# Side-chain swaps in a minibinder against an ABM domain-containing protein

The target is an ABM domain-containing protein from Gammaproteobacteria.

Target sequence: MEKSKVSIYTFELNQGVSEEQLICASAQVDALLLRIDGFMYRSLTRIDGGQWQDIMYWNSEAARVRGNRIESSPAFDAFISLIDERTVSFQSNSIVTQVYPQMEVA

Starting binder: GREEKIRFYRAVLRLIEERLKTASEADRRRLERKRNGFSAMLEDALNGEDSDDLDPDIFHPGFKIPSLSASYEEVMRAAERILQ

Co-folded model of the target and the binder:
Amino acid sequence: MEKSKVSIYTFELNQGVSEEQLICASAQVDALLLRIDGFMYRSLTRIDGGQWQDIMYWNSEAARVRGNRIESSPAFDAFISLIDERTVSFQSNSIVTQVYPQMEVA
Amino acid sequence: GREEKIRFYRAVLRLIEERLKTASEADRRRLERKRNGFSAMLEDALNGEDSDDLDPDIFHPGFKIPSLSASYEEVMRAAERILQ
Repeated sequence: MEKSKVSIYTFELNQGVSEEQLICASAQVDALLLRIDGFMYRSLTRIDGGQWQDIMYWNSEAARVRGNRIESSPAFDAFISLIDERTVSFQSNSIVTQVYPQMEVA
Repeated sequence: GREEKIRFYRAVLRLIEERLKTASEADRRRLERKRNGFSAMLEDALNGEDSDDLDPDIFHPGFKIPSLSASYEEVMRAAERILQ
């Protein structure tokens, strides 16, 4: 598969969990993702009404699947423990077009 | 090595599938995440070169994958420890 992929998780936090707790746990998940070949980009965003979206870009379906290994990590377990699992929704889409700022190599 | 990892990851995945048969809803979600993770690791092992070391992001430093000479029971016991 040549198409880049985007993964989108939408969720609410468990009662009593602060934004700061989520950000701290998220940073450990960032470290996991950065070690996955084919990981491109991640944004953890707020949505009105107390929801969150975790959005990840992958350069291929194979890369997206390789990324699933983080789901066996204790750092991922810690992140997920902050989330109300009953509220999680997931979608994965093929990226039809994408553009990035050009980077100069010195 | 690679062969030991493949056998072990398959053992973990088999245990996950067995536990999913009777899992509560909460346990089901956790087991499905572990299935996704171990499936990804199995695929990596099947498709390529692998270091001798276990991924420290996933395994405790002291955890040892059973050798190829280990019995079926030893392998499944190790798989159970991982899923605790």

All structures and binding outcomes here are computer predictions, not measurements.

## Ala26Lys

The binder's Ala26, in helix 2, has no lasting contact with the target. With lysine there, the candidate is predicted to bind about as well as the starting design, which remains the running best. Lys26 finds no partner either, which likely explains the tie.

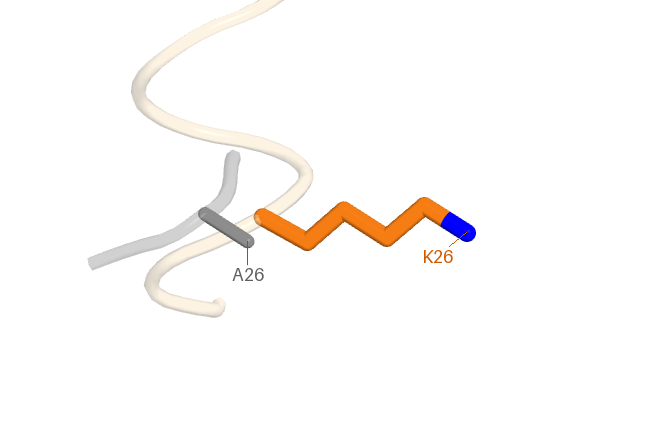
Ala26Lys with no target residue in range; close-ups show old side chains in gray, new ones in orange and target residues in blue. Dashes in these pictures mark polar contacts in a single prediction; a bond that most other predictions lack is treated as absent in the text.

## His60Pro

His60 sits in a binder loop, without a regular partner on the target. Predicted binding is essentially unchanged by proline, and the swap is not kept. Pro60 also stays off the target, though the binder's Lys34 now leans on target Ser72.

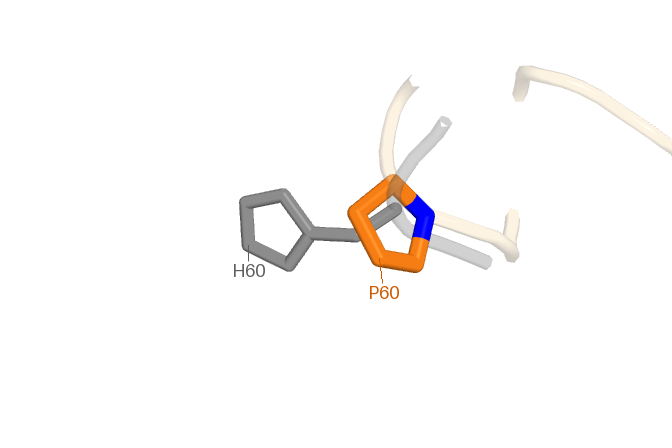
His60Pro, with no target residue near enough to draw.

## Ile58Leu

In the same loop, Ile58 rests against the target's Ser72 and Ser73. The leucine candidate is predicted to bind much better and becomes the running best.

Leu58 lies against target Leu32 and Arg35, which binder Asp57 gives up. Binder Phe59 also reaches Leu32, and Arg30 gains a salt bridge to target Asp77. Leucine branches farther from the backbone than isoleucine, which may let the loop settle onto a greasier surface than the serines offer.

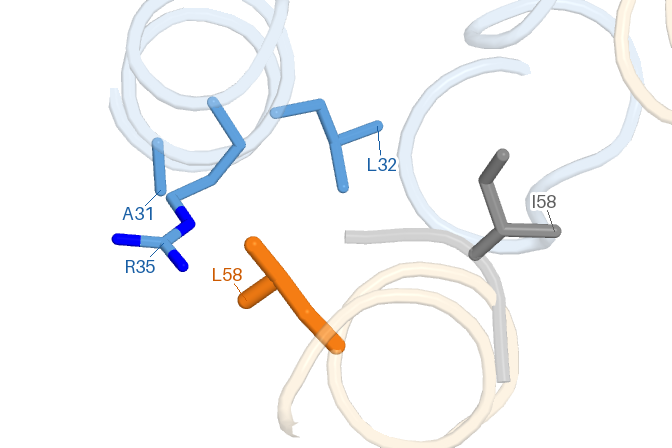
Ile58Leu near target Ala31, Leu32 and Arg35, with the old binder overlaid on the new pose.

## Arg33Phe

Arg33, in binder helix 2, touches target Phe76 and Ile80 and forms a salt bridge with Glu85. Phenylalanine is predicted to bind better, so this swap joins Leu58 in the running best.

The ring keeps Phe76 and Ile80 and adds target Tyr9 and Glu71. Filling this largely aromatic and aliphatic patch seems to be worth more than the lost charge pair.

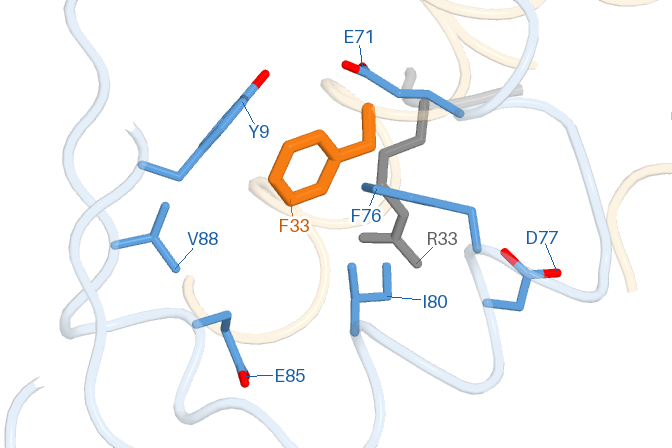
Arg33Phe among target Tyr9, Glu71, Phe76, Asp77, Ile80, Glu85 and Val88.

## Asp57Met

In the running best, the binder's loop residue Asp57 no longer holds on to the target. With methionine, the candidate is predicted to bind much worse and is dropped.

Met57 makes no lasting contact, and neighboring Leu58 loses target Leu32. Aspartate may help shape the loop, but the contacts alone don't explain so large a drop.

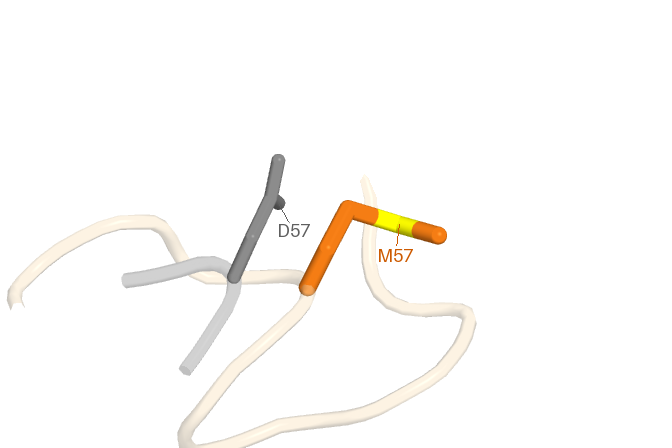
Asp57Met, with no target residue in range.

## Arg29Trp

The binder's Arg29, in helix 2, lies against target Glu85 and Val88 and hydrogen-bonds to the Val88 backbone. Tryptophan is predicted to bind much worse, leaving the running best as it is.

Trp29 touches both residues plus Ile80, but the backbone hydrogen bond goes, and binder His60 loses its side-chain contacts with target Ser72. The bulky double ring may nudge the binder out of its preferred seat.

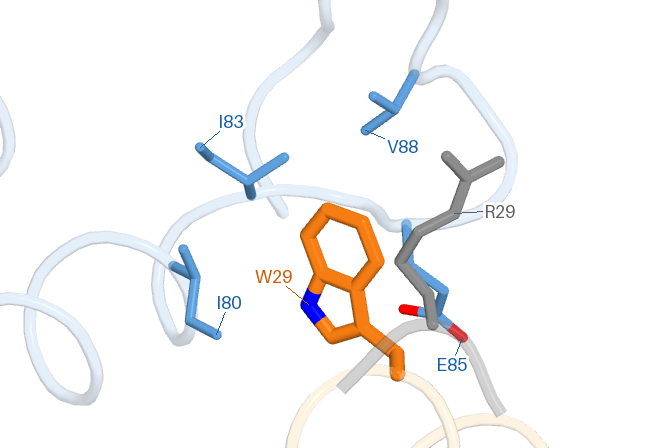
Arg29Trp beside target Ile80, Ile83, Glu85 and Val88.

## Gly37Ile

Gly37, in binder helix 2, just grazes target Asn68, Arg69, Glu71 and Ser72. Isoleucine here is predicted to bind much worse and is discarded.

The binder docks differently, with Ile37 off the target. The helix probably passes too close to leave room for a branched side chain.

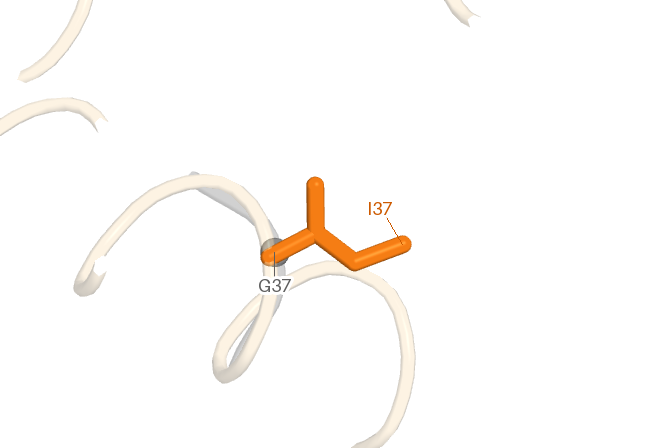
Gly37Ile with the old binder overlaid on the new pose and no target residue nearby.

## Lys34Asn/Gly37Asp

The binder's Lys34, in helix 2, hydrogen-bonds to the backbone of target Ser72 and forms a salt bridge with Asp77, while Gly37 skims the surface a turn away. This pair is predicted to bind much worse and is not kept.

The pose changes, and neither new residue engages the target. Losing lysine's charge, crowding position 37, or both could be responsible.

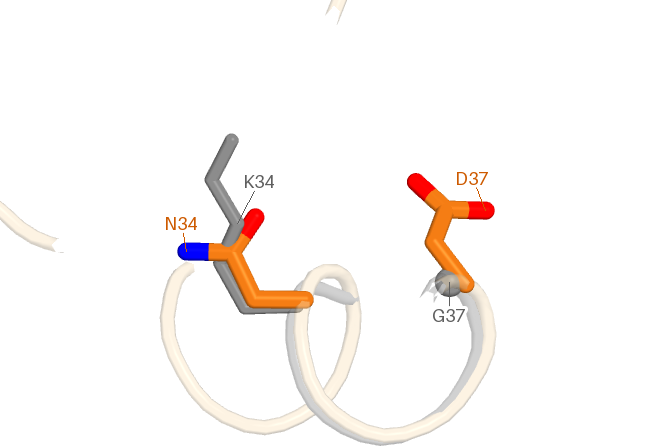
Lys34Asn/Gly37Asp with the old binder overlaid on the new pose and no target residue nearby.

## Lys34Gln/Ala40Ile

Here Lys34, the partner of target Ser72 and Asp77, changes along with Ala40, which nestles against target Asn68 and Arg69 from the same helix. The candidate is predicted to bind much worse and is set aside.

The binder shifts, leaving both new side chains without partners. Glutamine cannot form the salt bridge and isoleucine may be too large, but their effects are not separated.

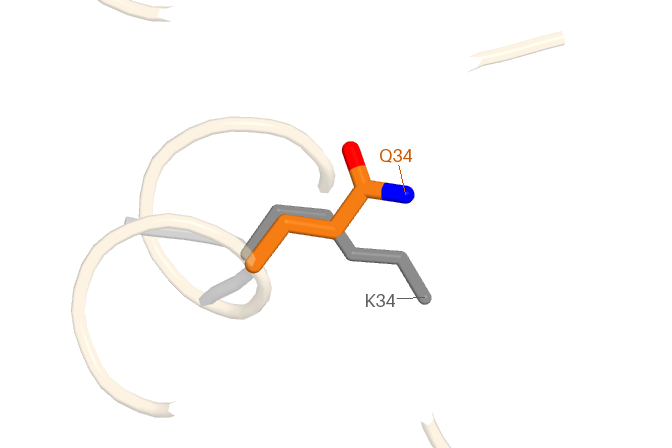
Lys34Gln with the old binder overlaid on the new pose and no target residue nearby.

## Arg30Glu

Arg30, in binder helix 2, only brushes target Ile80 in the running best. With the charge reversed, the candidate is predicted to bind much worse, so arginine stays.

The pose changes and Glu30 contacts nothing reliably. Arg30 has paired with target Asp77 before, so an acid here plausibly turns attraction into repulsion.

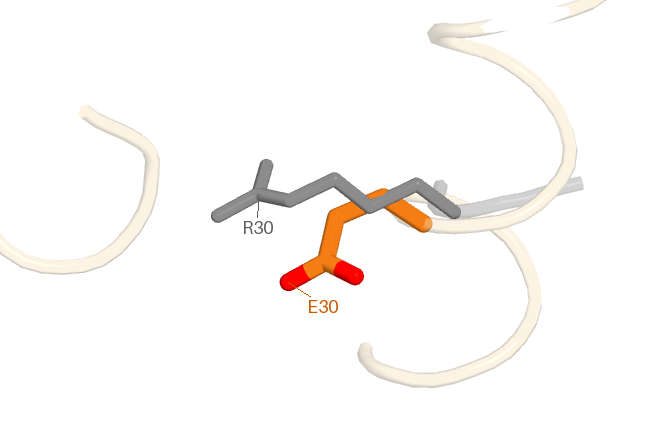
Arg30Glu with the old binder overlaid on the new pose and no target residue nearby.

## Lys34Phe/Gly37Asn

These swaps replace the binder's Lys34, bonded to target Ser72 and Asp77, and Gly37, close to target Asn68 and Arg69. Together they are predicted to bind much worse, and neither is carried forward.

Both new residues end up off the target in an altered pose. A phenyl ring cannot supply lysine's polar bonds, and asparagine likely adds bulk where space is short.

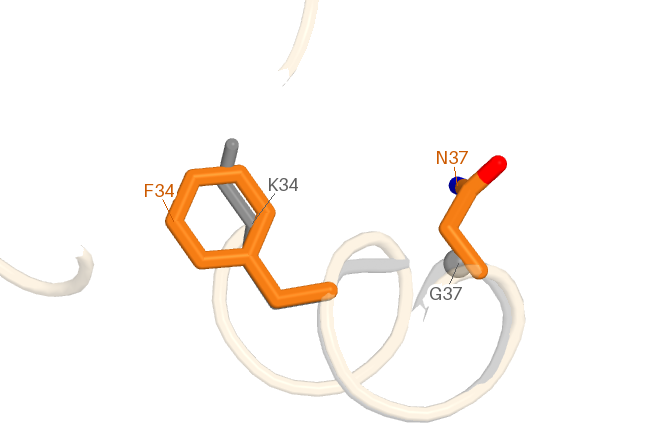
Lys34Phe/Gly37Asn with the old binder overlaid on the new pose and no target residue nearby.

## Arg30Gln/Ala40Ser

The binder's Arg30 lightly touches target Ile80, and Ala40 sits against target Asn68 and Arg69. This candidate is predicted to bind much worse and is dropped.

Ser40 keeps alanine's contacts and adds hydrogen bonds to Arg69 and the backbone of target Arg66. Gln30 merely grazes target Asp77, and binder Leu58 loses Leu32. The missing positive charge may outweigh the new bonds, though neither swap is tested alone.

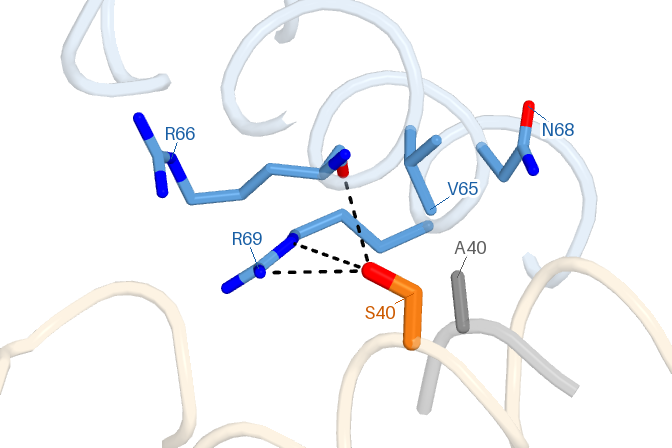
Ala40Ser beside target Val65, Arg66, Asn68 and Arg69.

## Phe33Leu/Phe59Gln

Binder Phe33 covers target Tyr9, Glu71, Phe76 and Ile80, while Phe59, in the loop, meets target Leu32, Arg69 and Ile70. Without these rings, the candidate is predicted to bind much worse, and both phenylalanines stay.

Leu33 reaches only Phe76. Gln59 turns toward target Ser73 and Pro74, and binder Leu58 leaves Leu32 and Arg35. Lost hydrophobic packing is the likely cost, at either site or both.

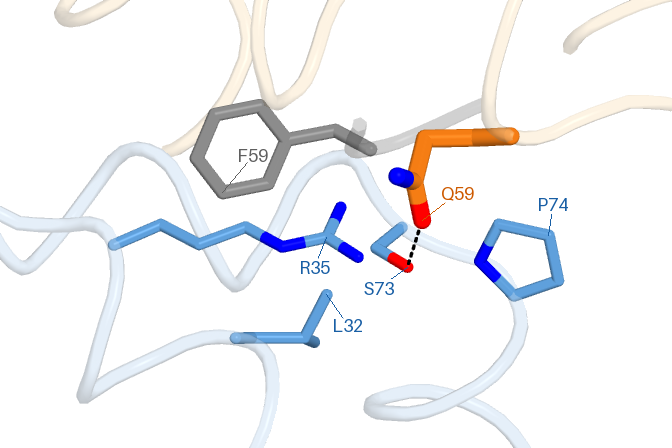
Phe59Gln near target Leu32, Arg35, Ser73 and Pro74, with the old binder overlaid on the new pose.

## Lys34Gln

This time the binder's Lys34, with its bonds to target Ser72 and Asp77, changes alone. Glutamine is predicted to bind much worse and is not kept.

Gln34 loses both bonds and only skims target Glu71. The site appears to need lysine's reach and charge, which could account for much of the loss in the earlier pairs involving it.

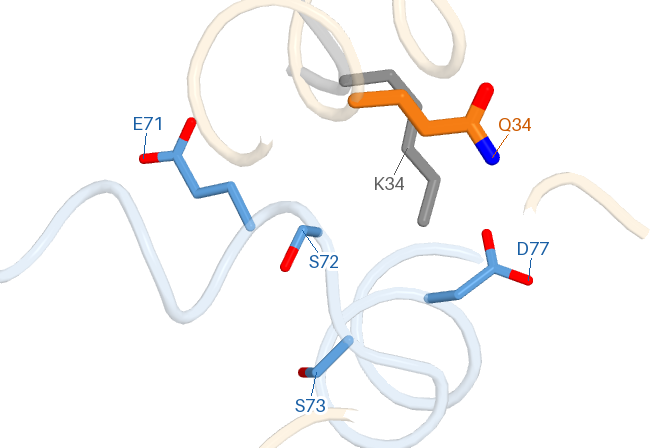
Lys34Gln near target Glu71, Ser72, Ser73 and Asp77.

## Gly37Ala

Alanine adds just a methyl group where binder Gly37 skirts target Asn68, Arg69, Glu71 and Ser72. The candidate is predicted to bind much worse, so glycine stays.

Ala37 presses on Arg69, Glu71 and Ser72, but binder Leu58 loses target Leu32 and Arg35, and Phe59 loses Arg69. Even a methyl may act as a wedge that disturbs the loop's fit.

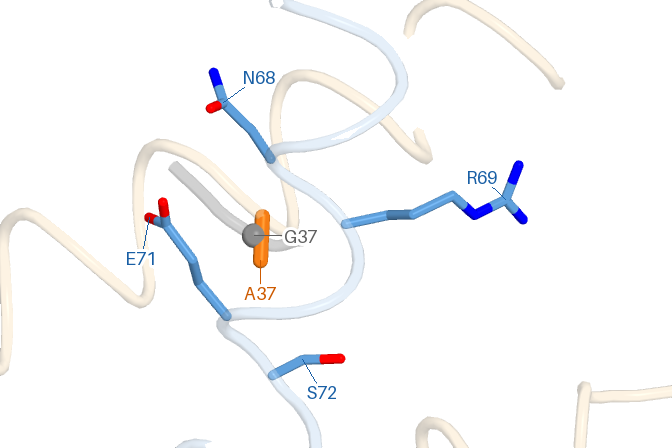
Gly37Ala against target Asn68, Arg69, Glu71 and Ser72.

## Arg29Phe/Asp44Glu

In binder helix 2, Arg29 contacts target Glu85 and Val88, and Asp44 forms a salt bridge with target Arg69. The pair is predicted to bind better, and both swaps enter the running best.

Phe29 lies against Ile80, Glu85 and Val88, while Glu44 rests on Arg69 without the salt bridge. Binder Arg30 and Lys34 also settle against target Ile80 and Ser72, respectively. Phenylalanine may fit where the larger tryptophan does not, but Glu44 could equally be contributing.

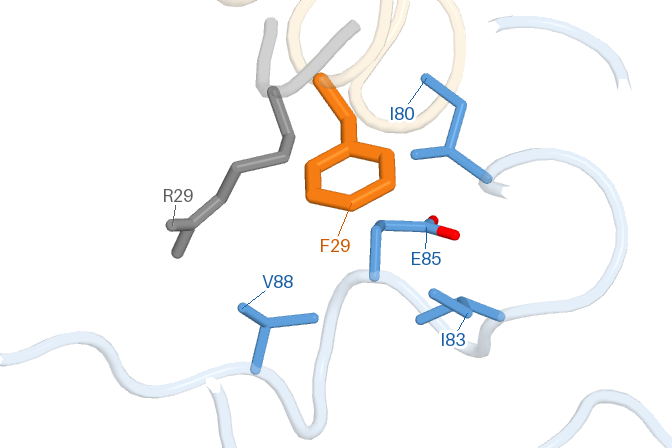
Arg29Phe beside target Ile80, Ile83, Glu85 and Val88.

## Asn36Leu/Gly37Tyr

The binder's Asn36, in helix 2, touches target Asn68 and hydrogen-bonds to Glu71, right beside the close approach of Gly37. This candidate is predicted to bind much worse and is discarded.

No reliable docking emerges, so new contacts cannot be read. Leucine cannot make the hydrogen bond, and tyrosine probably overfills the gap.

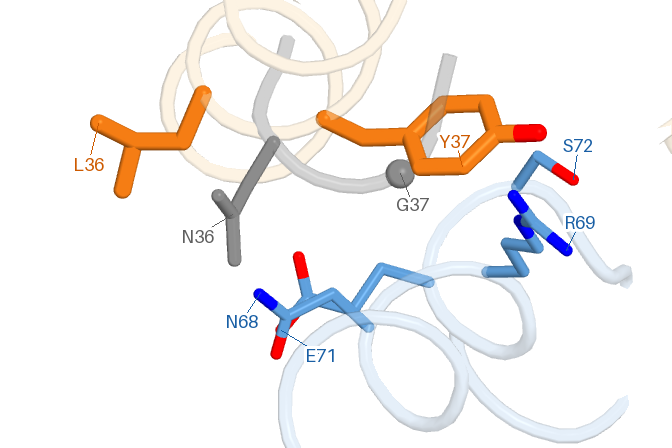
Gly37Tyr and Asn36Leu with target Asn68, Arg69, Glu71 and Ser72.

## Gly37Ala with Phe29 and Glu44 present

Binder Gly37 still grazes target Asn68, Arg69, Glu71 and Ser72 in the updated running best. Alanine is predicted to bind worse, though by less than before, and is not kept.

Ala37 again meets Arg69, Glu71 and Ser72, while binder Ala40 loses Asn68 and Arg69 and Leu58 loses Leu32. This too suggests a wedge.

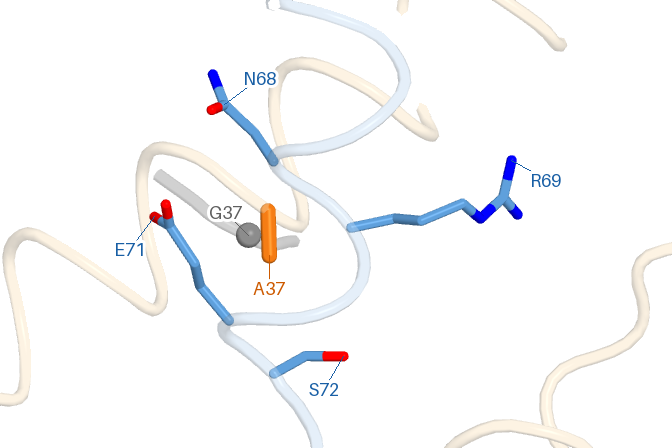
Gly37Ala in the Phe29/Glu44 background, with target Asn68, Arg69, Glu71 and Ser72.

## What this target wants from a binder

The overall best design carries Arg29Phe/Arg33Phe/Asp44Glu/Ile58Leu. It is predicted to bind much better than the start, with a confidently modelled interface.

Final binder: GREEKIRFYRAVLRLIEERLKTASEADRFRLEFKRNGFSAMLEEALNGEDSDDLDPDLFHPGFKIPSLSASYEEVMRAAERILQ

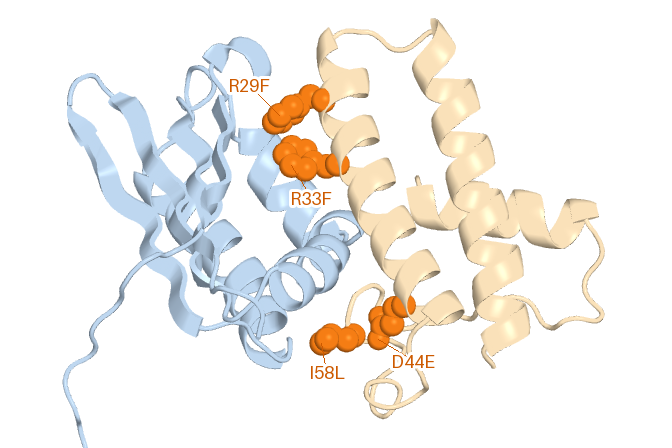
The final complex, with the target in pale blue, the binder in pale orange and the changed side chains as orange spheres.

The predictions favor hydrophobic side chains on two target patches. Binder Phe33 covers the one around Tyr9, Phe76 and Ile80, with Phe29 alongside toward Val88, although Phe29 is supported only together with Glu44. On the other, binder Leu58 meets Leu32 and Arg35, and Phe59 meets Ile36, Arg69 and Ile70.

They also favor positive charge facing target Asp77, from binder Lys34 and Arg30, and glycine at 37, where the helix runs closest to the target. Binder Asn36 and His60 supply hydrogen bonds to target Glu71 and Ser72, while Ala40, Met41 and Glu44 line Arg69, though the evidence for each is thinner.

The predictions argue against adding a side chain at binder position 37, removing the charge at 34 or reversing it at 30, and placing tryptophan at 29 or methionine at 57. A new local contact is a poor guide by itself, especially when it comes with Leu58 slipping off target Leu32.